# Fitting a nanobody to a surface of helices and loops

How do you cover a protein surface where greasy side chains sit beside charged ones? At this site, helices present tyrosine, leucine and alanine among glutamates, while neighbouring loops offer rings and exposed backbone. A binder has to bury the hydrocarbon without leaving the polar groups stranded.

Our target is a pyrroline-5-carboxylate reductase catalytic N-terminal domain-containing protein from Flavobacteriales, possibly just one domain of it.

Here is its sequence: MKIAIIGCGWVGKKLAEYLTGKGHHVIATTTSPDKIQELKTVAAEVHLLDFSKDSETEFLNDMDAAIFSMPISQSSWFKGFEEMQNSFPKTILFSSTGIYPHENRIFTEKDTTDLRPDIAAAEKTVREKYPQTNILRFGGLMGGERSLHNFFRNKEISNPEKRVNYIHYEDILAIVELLLNSDKSSEIYNIVAPEHPTMGEILNGEDGKSGDSYDSGQRIISSELLIREFNYTFLHPDPKFFNP

And here is our starting nanobody: EVQLVESGGGLVQPGGSLRLSCAASGFTSTLNIMSWVRQAPGKGLEWIGRITFFGSTAYNPSLKSLVTISRDNSKNTLYLQMNSLRAEDTATYYCARPAPGSGATYLTVSGLEYWGQGTTVTVSS

Predicted structure:
């Protein structure tokens, strides 16, 4: 396939490397000239593209798929994105479970009230232009050089009983490939590891509160829709073991 | 037909090394997670470790220093390298994988659905 990764950041680079290694023709974009040489090591083509400026997008013509990975909490790209003239048979948006309110309950993709306005606006902007877009709402991105121990090194754990909503980047790569080979469109999926250990369990090796129920006053993001629709088997189902 | 076939078992002296293989066939999709499990005579199943399609490994902490799991995705083959073998490592060794969509942690034998027939390793003088 010819695949565009627009706004190619940390996970986008890993995805480009994977898809290129599978024999796809990957085009990556960045707003940063100093990232071009790095991205050329993992993509067939690399282009500067900054939607906040006047930008030519004809190089995106005749793509089989586009993956939109612009900063989901920023609006600076909206106008340029809306003016883009390209058509894509398949589109995927990288979004965030940060869209859900800070309430202690279980959230699913059916929860549509009190959504964080900046992220909701980004999702709406993409969906209005590309109604076929599948939206992937990622939990906290981890794995590889992003370890939970490195992230919290030199930080006090203010709430060791807090349960987490994280995702390993390898599962993102696997799920994107599933979607690229799927006939699913216009869907929203929470992309979060199905286990939700406490911060204490992750960082200090503590035995957490037992049970498979996470309804005890914690904010939990459910990925059950993804699991059921694809019979998806997470490569990294438990954040305790993201860096074994 | 879906098959997992272990090989490379046999007799080995204490302190020796052995590499087991698991050939996967009949799968129509990528083998995303593969696990090694063993069963010593008269004992229960003991999870050894697992490896993802992308090469990420996790091991039973009690065995971590003794074993290395690898895979060759071009051959659909899983490997278990064992070093410094002891008499207590005498067991039948299995490769296994979870059911699609199982939701298992893959850090135990729980949720493993497809199993090979096993290969026997005997550590003896």
């Amino acid at each position: 396939m010819k695949i565009a990764i627009i706004g190619c950041g940390w996970v986008g680079k890993k995805l480009a490397e994977y898809l290129t290694g599978k024999g796809h023709h990957v085009i990556a974009t960045t707003t940063s000239p100093d990232k071009i040489q790095e991205l050329k090591t993992v993509a067939a083509e690399v282009h500067l593209l900054d939607f906040s400026k006047d930008s030519e997008t004809e190089f995106l013509n005749d793509m089989d798929a586009a993956i939109f990975s612009m900063p989901i909490s920023q609006s600076s790209w909206f106008k340029g994105f809306e003016e883009m003239q390209n058509s894509f048979p398949k589109t995927i948006l990288f979004s965030s479970t940060g869209i859900y309110p800070h309430e202690n309950r279980i959230f699913t993709e059916k929860d549509t009230t009190d959504l964080r306005p900046d992220i909701a606006a980004a999702e709406k902007t993409v969906r209005e232009k590309y109604p076929q877009t599948n939206i992937l709402r990622f939990g906290g991105l981890m794995g590889g050089e992003r370890s939970l121990h490195n992230f919290f090194r030199n930080k006090e754990i203010s709430n060791p009983e807090k349960r987490v909503n994280y995702i390993h980047y390898e599962d993102i790569l696997a799920i994107v490939e599933l979607l690229l080979n799927s006939d699913k469109s216009s869907e929203i999926y929470n992309i979060v590891a199905p286990e939700h250990p406490t911060m204490g369990e992750i960082l200090n090796g503590e035995d957490g509160k037992s049970g498979d129920s996470y309804d005890s006053g914690q904010r939990i993001i459910s990925s059950e829709l993804l699991i059921r629709e694809f019979n998806y088997t997470f490569l990294h189902p438990d954040p305790k073991f993201f860096n074994p | 037909e879906v098959q997992l076939v272990e090989s490379g078992g046999g007799l080995v002296q204490p302190g020796g090394s052995l590499r087991l293989s698991c050939a996967a066939s009949g799968f129509t999709s990528t083998l995303n997670i593969m696990s090694w499990v063993r069963q010593a005579p008269g004992k229960g199943l003991e999870w050894i470790g697992r490896i993802t399609f992308f090469g990420s490994t996790a091991y039973n902490p009690s065995l971590k220093s003794l074993v290395t799991i690898s895979r060759d995705n071009s051959k659909n083959t899983l490997y278990l390298q064992m070093n410094s073998l002891r008499a207590e490592d005498t067991a039948t060794y299995y490769c296994a994988r979870p059911a699609p969509g199982s939701g298992a942690t893959y850090l135990t034998v729980s949720g493993l659905e497809y199993w090979g027939q096993g290969t026997t390793v005997t550590v003896s003088s």

The structures are predictions, and every change in binding comes from a computational assessment of them, with nothing measured. Numbering runs sequentially along each chain, without an antibody scheme. Replacements are always in the binder, whose binding loops are CDR1, CDR2 and CDR3. Each candidate is built from, and compared with, the best design so far, the current lead.

## 1. Pro100Leu

Pro100Leu leaves predicted affinity about as it is. In CDR3, proline only grazes target Asn231 and Thr233, while leucine settles against Thr233. That closer contact brings no evident benefit, so we keep the starting design.

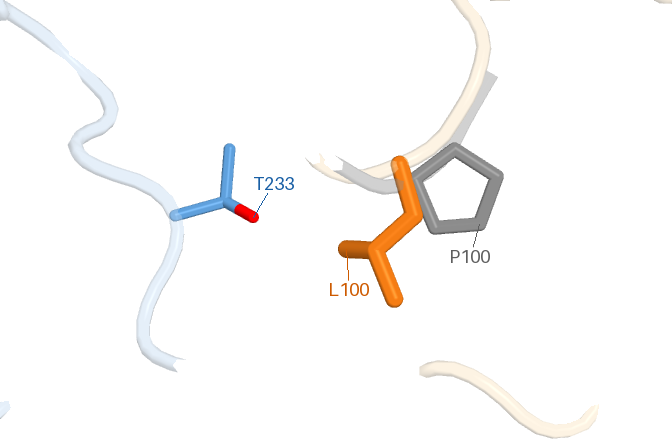
Pro100Leu by target Thr233, with the old binder laid onto the new pose, the old side chain gray, the new orange and the target blue. Here and below, any dashes link polar atoms that lie close in one sampled model; the text counts only contacts that most of the models share.

## 2. Thr52Asn

Following Thr52Asn, the nanobody is predicted to bind more weakly. This CDR2 threonine hydrogen-bonds to target Glu170 and rests against Leu235, a mixed job suited to its hydroxyl and methyl groups. The variant cannot be placed reliably, but asparagine plausibly lacks the right shape and nonpolar surface. Threonine stays.

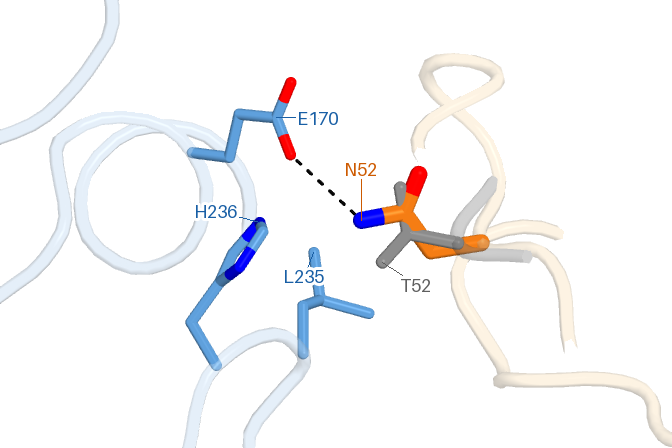
Thr52Asn with target Glu170, Leu235 and His236.

## 3. Asn32Met/Phe54Glu

Honestly, Asn32Met/Phe54Glu looks like a step backward in the model. In the current lead, Asn32 of CDR1 touches target Leu235, and Phe54 of CDR2 nestles among target Tyr18, Glu170, Leu173, Ala174 and Leu235. We have no dependable structure for this candidate. A carboxylate beside Glu170 would probably be repelled, but we cannot divide the blame between the replacements. Neither is kept.

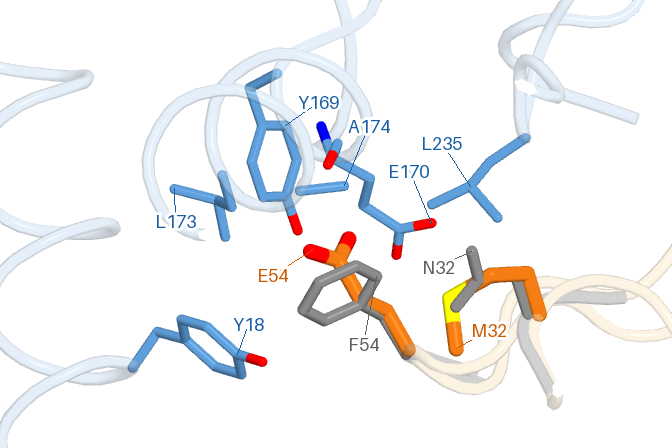
Asn32Met/Phe54Glu laid onto the earlier pose, near target Tyr18, Glu170, Leu173 and Leu235.

## 4. Phe54Leu/Gly101Glu

With Phe54Leu/Gly101Glu, computed binding deteriorates relative to the current lead, which stands. Gly101 in CDR3 uses its backbone to hydrogen-bond with target Thr233 and the backbone of Asn231. The new pose is uncertain. Glutamate might disturb that close approach, and leucine might fill the space of the Phe54 ring poorly. Either could account for the loss.

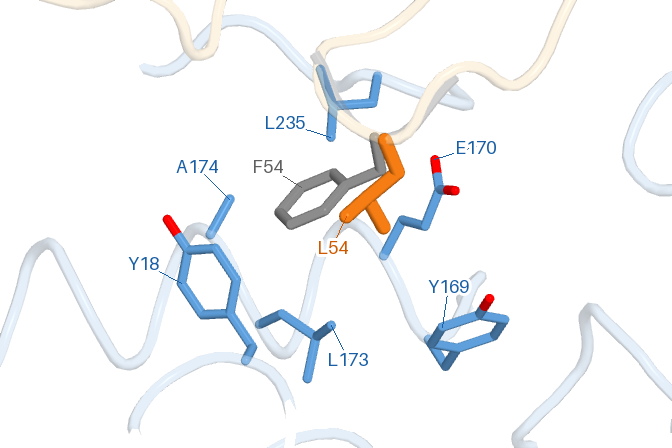
Phe54Leu overlaid on the earlier pose, among target Tyr18, Glu170, Leu173 and Leu235.

## 5. Phe54Val

Phe54Val weakens predicted affinity, and here position 54 changes alone. No trustworthy pose emerges, but valine is probably too short to span the gap from target Tyr18 to Leu235. Being hydrophobic is apparently not enough, and we keep phenylalanine.

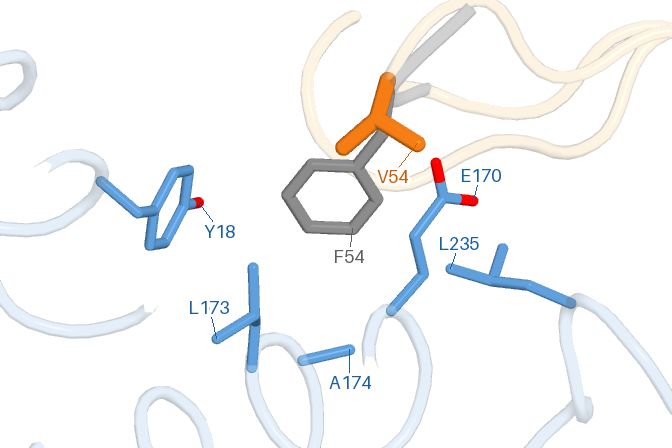
Phe54Val on the earlier pose, with target Tyr18, Glu170, Leu173, Ala174 and Leu235.

## 6. Leu107Asn

After Leu107Asn, the nanobody is expected to bind about as strongly as before. Leucine in CDR3 leans on target Phe241, which asparagine hardly reaches. Elsewhere, binder Leu31 picks up target Ala174, while binder Ala58 leaves target Pro244. Perhaps these shifts balance, or perhaps the Leu107 contact is worth little. The current lead stands.

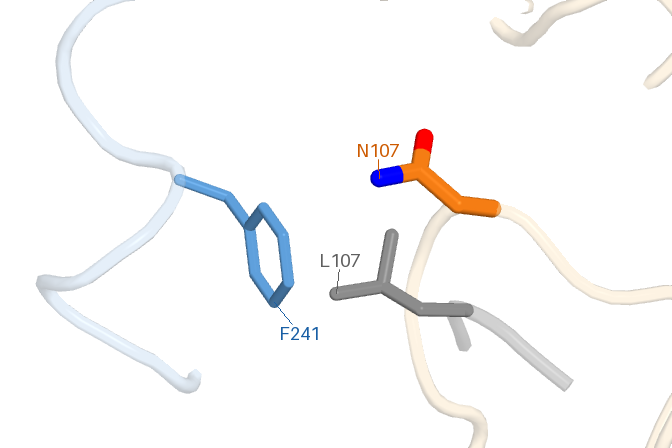
Leu107Asn beside target Phe241.

## 7. Ile33Val

The Ile33Val candidate looks like an improvement in predicted binding. Both branched side chains reach from CDR1 to target Leu235, and binder Tyr106 actually loses its contact with target Pro237. The smaller valine may fit more comfortably, though the contacts do not explain the gain. This becomes the current lead.

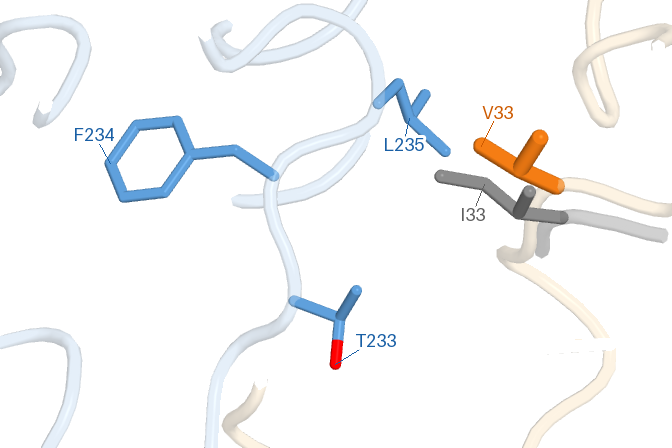
Ile33Val with target Thr233, Phe234 and Leu235.

## 8. Phe54Gln

For Phe54Gln, modelled binding deteriorates sharply against the current lead. We give up the ring lying between the target's helices and Leu235, and get no reliable pose in return. A flexible polar amide is presumably costly to bury and a poor substitute for a broad aromatic face. Phenylalanine remains.

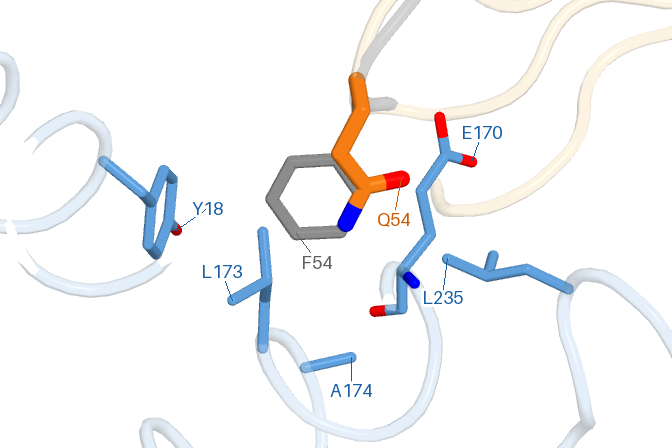
Phe54Gln superimposed on the earlier pose, near target Tyr18, Glu170, Leu173 and Leu235.

## 9. Asn32Val

Asn32Val leaves computed affinity essentially where it is. In the current lead, Asn32 merely brushes target Leu235, and valine does the same, so its extra hydrocarbon probably goes unused. Binder Tyr106 regains target Pro237 without apparent benefit. We keep asparagine.

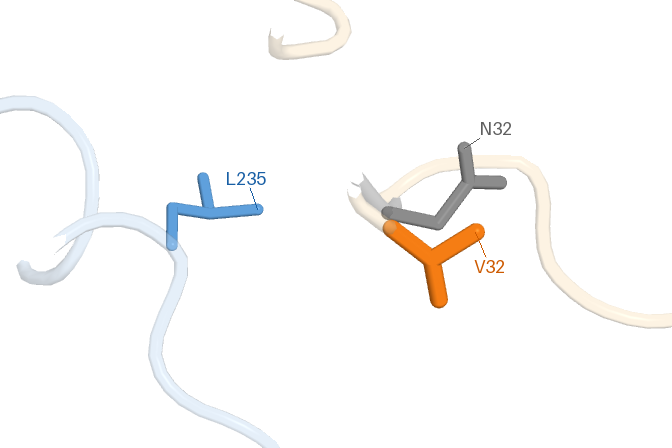
Asn32Val beside target Leu235.

## 10. Ala58Leu

Following Ala58Leu, the nanobody is predicted to bind more strongly. Alanine in CDR2 contacts target Pro244, whereas the longer leucine reaches the ring of Phe241. Binder Arg50 also gains a hydrogen bond to the backbone of target Leu235. The nonpolar contact and the new bond may both contribute, and we carry Leu58 forward alongside Val33.

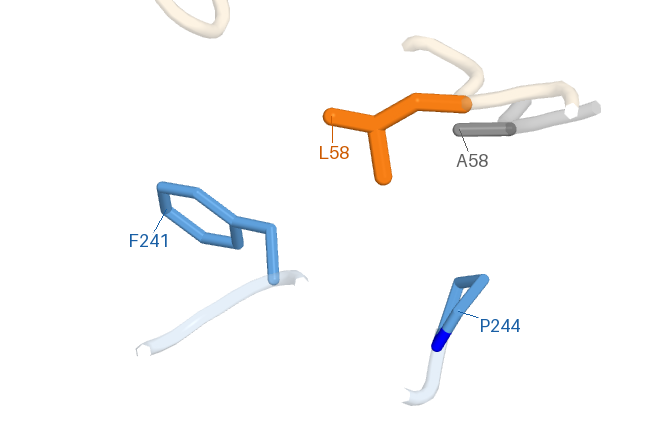
Ala58Leu with target Phe241 and Pro244.

## 11. Gly101His

Frankly, Gly101His looks like a setback for modelled binding. Histidine lies against target Asn231, but the backbone hydrogen bonds that glycine makes to Asn231 and Thr233 disappear. A side chain here seems to keep CDR3 from lining up with the target loop. Glycine stays.

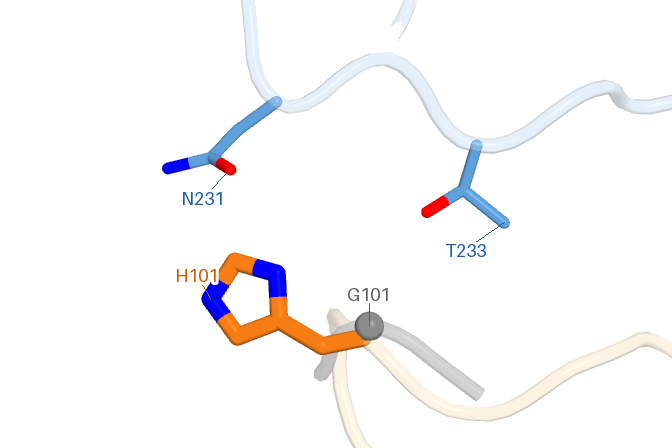
Gly101His near target Asn231 and Thr233, with the old binder laid onto the new pose.

## 12. Leu31Lys

With Leu31Lys, predicted binding falls far below that of the current lead, which we keep. Leu31 in CDR1 now sits against target Ala174 and Glu177. You might expect lysine to pair with that glutamate, but the model finds no convincing pose. The likely trouble is putting a charge where a nonpolar side chain is needed.

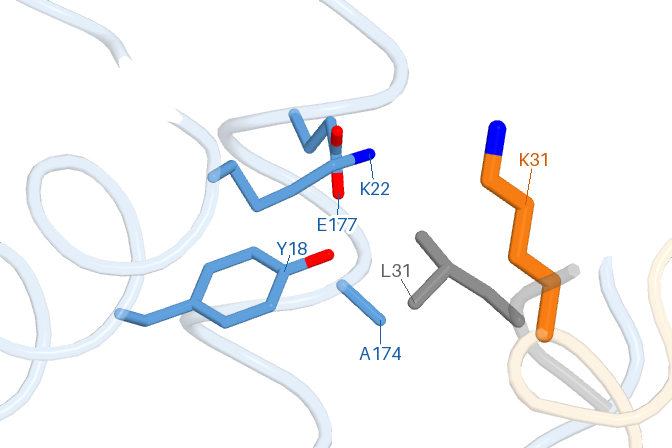
Leu31Lys laid onto the earlier pose, with target Tyr18, Lys22, Ala174 and Glu177.

## 13. Leu31Ile

Leu31Ile improves predicted affinity. Isoleucine retains target Ala174 and Glu177 and adds Tyr18 and Leu235. The side chains are isomers, so moving the branch point probably gives a better fit. CDR3 also adjusts: binder Tyr106 hydrogen-bonds to the backbone of target Phe234 and touches Pro237, yielding target Phe241 to binder Leu107. Ile31 joins the current lead.

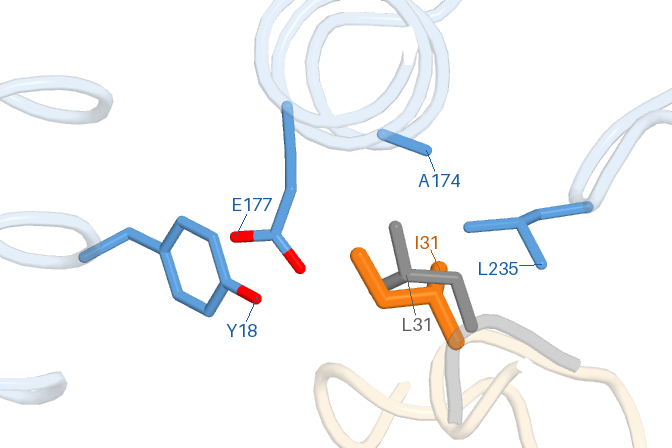
Leu31Ile among target Tyr18, Ala174, Glu177 and Leu235.

## 14. Leu58Tyr/Tyr106Leu

After Leu58Tyr/Tyr106Leu, the nanobody is expected to bind more weakly. Leu58 by now touches target Phe241 and Pro244. Tyrosine keeps those contacts, meets target His236, and hydrogen-bonds to it and to the Phe241 backbone.

At binder position 106, however, leucine touches only target Phe241. Gone are tyrosine's contacts with target Thr233 and Pro237 and its hydrogen bonds to the backbone of Phe234 and Leu235. Those losses may outweigh the gains, but neither replacement is tested alone. We keep neither.

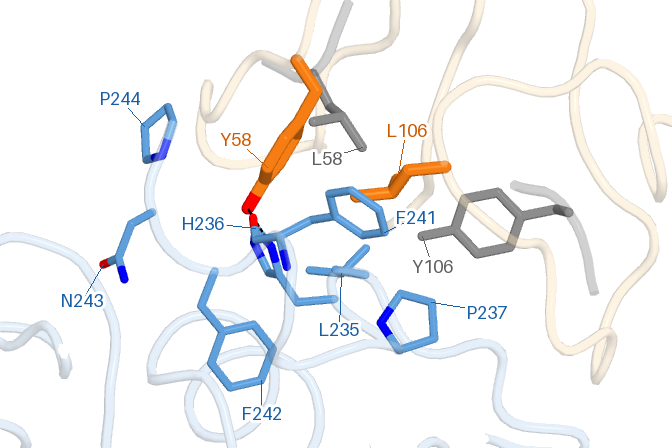
Leu58Tyr/Tyr106Leu with target Leu235, His236, Pro237, Phe241 and Pro244.

## 15. Ser110Gly

Honestly, Ser110Gly looks like a wash in the prediction. Neither residue at this CDR3 position makes lasting contact with the target, which may be why the hydroxyl is not missed. The current lead is unchanged.

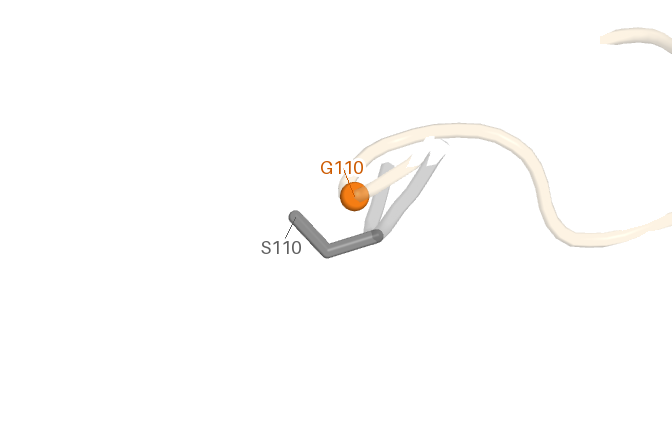
Ser110Gly, with no target residue near enough to draw.

## 16. Gly103Thr/Glu113Gly

For Gly103Thr/Glu113Gly, computed binding improves on the current lead. Both positions lie in CDR3. Gly103 skims target Thr233 and Phe234, while threonine skims Pro194 and Pro237. Binder position 113 has no persistent target contact before or after. These contacts do not explain the gain. A changed loop shape or the lost negative charge might, but we cannot credit either replacement separately. Both go forward.

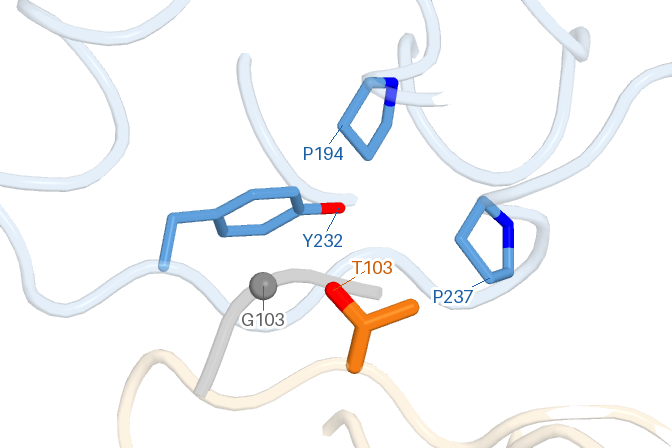
Gly103Thr with target Pro194, Tyr232 and Pro237.

## 17. Gly101Asp

Gly101Asp weakens predicted affinity. The backbone hydrogen bonds to target Asn231 and Thr233 vanish, leaving only a glancing contact with Thr233. Histidine costs the same bonds despite its different chemistry, which suggests that glycine's small size or backbone freedom is what matters. We retain glycine.

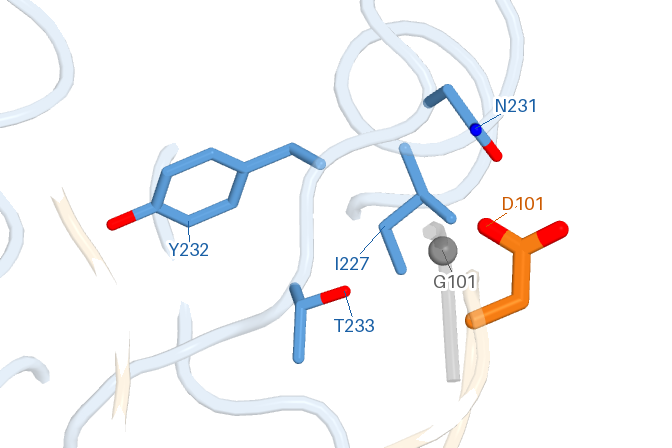
Gly101Asp with target Ile227, Asn231, Tyr232 and Thr233.

## What this target asks of a binder

The highest-ranked design in this series carries Leu31Ile/Ile33Val/Ala58Leu/Gly103Thr/Glu113Gly. Its predicted binding is far better than that of the start, and its interface is modelled with confidence.

Here is its sequence: EVQLVESGGGLVQPGGSLRLSCAASGFTSTINVMSWVRQAPGKGLEWIGRITFFGSTLYNPSLKSLVTISRDNSKNTLYLQMNSLRAEDTATYYCARPAPGSTATYLTVSGLGYWGQGTTVTVSS

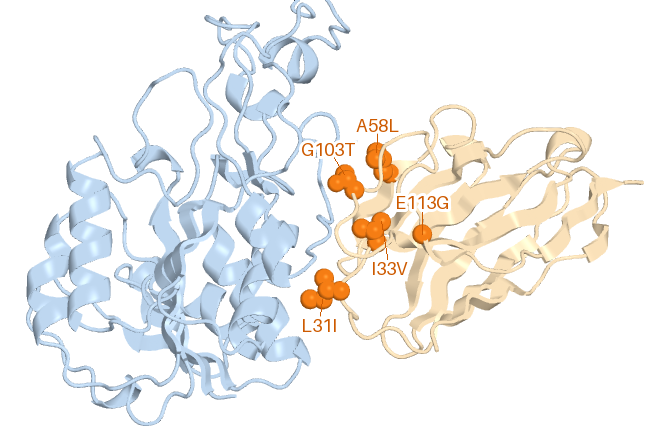
The whole final complex, with the target pale blue, the binder pale orange and side chains that differ from the start as orange spheres.

The predictions favor a closely fitted hydrophobic cluster around target Tyr18 and Leu235. On the binder, that means isoleucine at 31, valine at 33 and phenylalanine at 54, with the untested Phe53 alongside. Leucine at binder position 58 extends the nonpolar coverage to target Phe241 and Pro244.

Polar groups have partners too. Binder Thr52 and Ser56 hydrogen-bond to target Glu170, and binder Arg50 to target His236 and the Leu235 backbone, though only Thr52 is probed by a replacement. In CDR3, the predictions favor glycine at 101, whose backbone meets target Asn231 and Thr233. They support keeping binder Tyr106 and the Thr103 and Gly113 pair, although that evidence comes only from combined changes. Binder positions 32, 100, 107 and 110 tolerate the replacements tried.

What the predictions advise against in the binder is lysine at 31, asparagine at 52, a smaller or polar residue at 54, and adding a side chain at 101.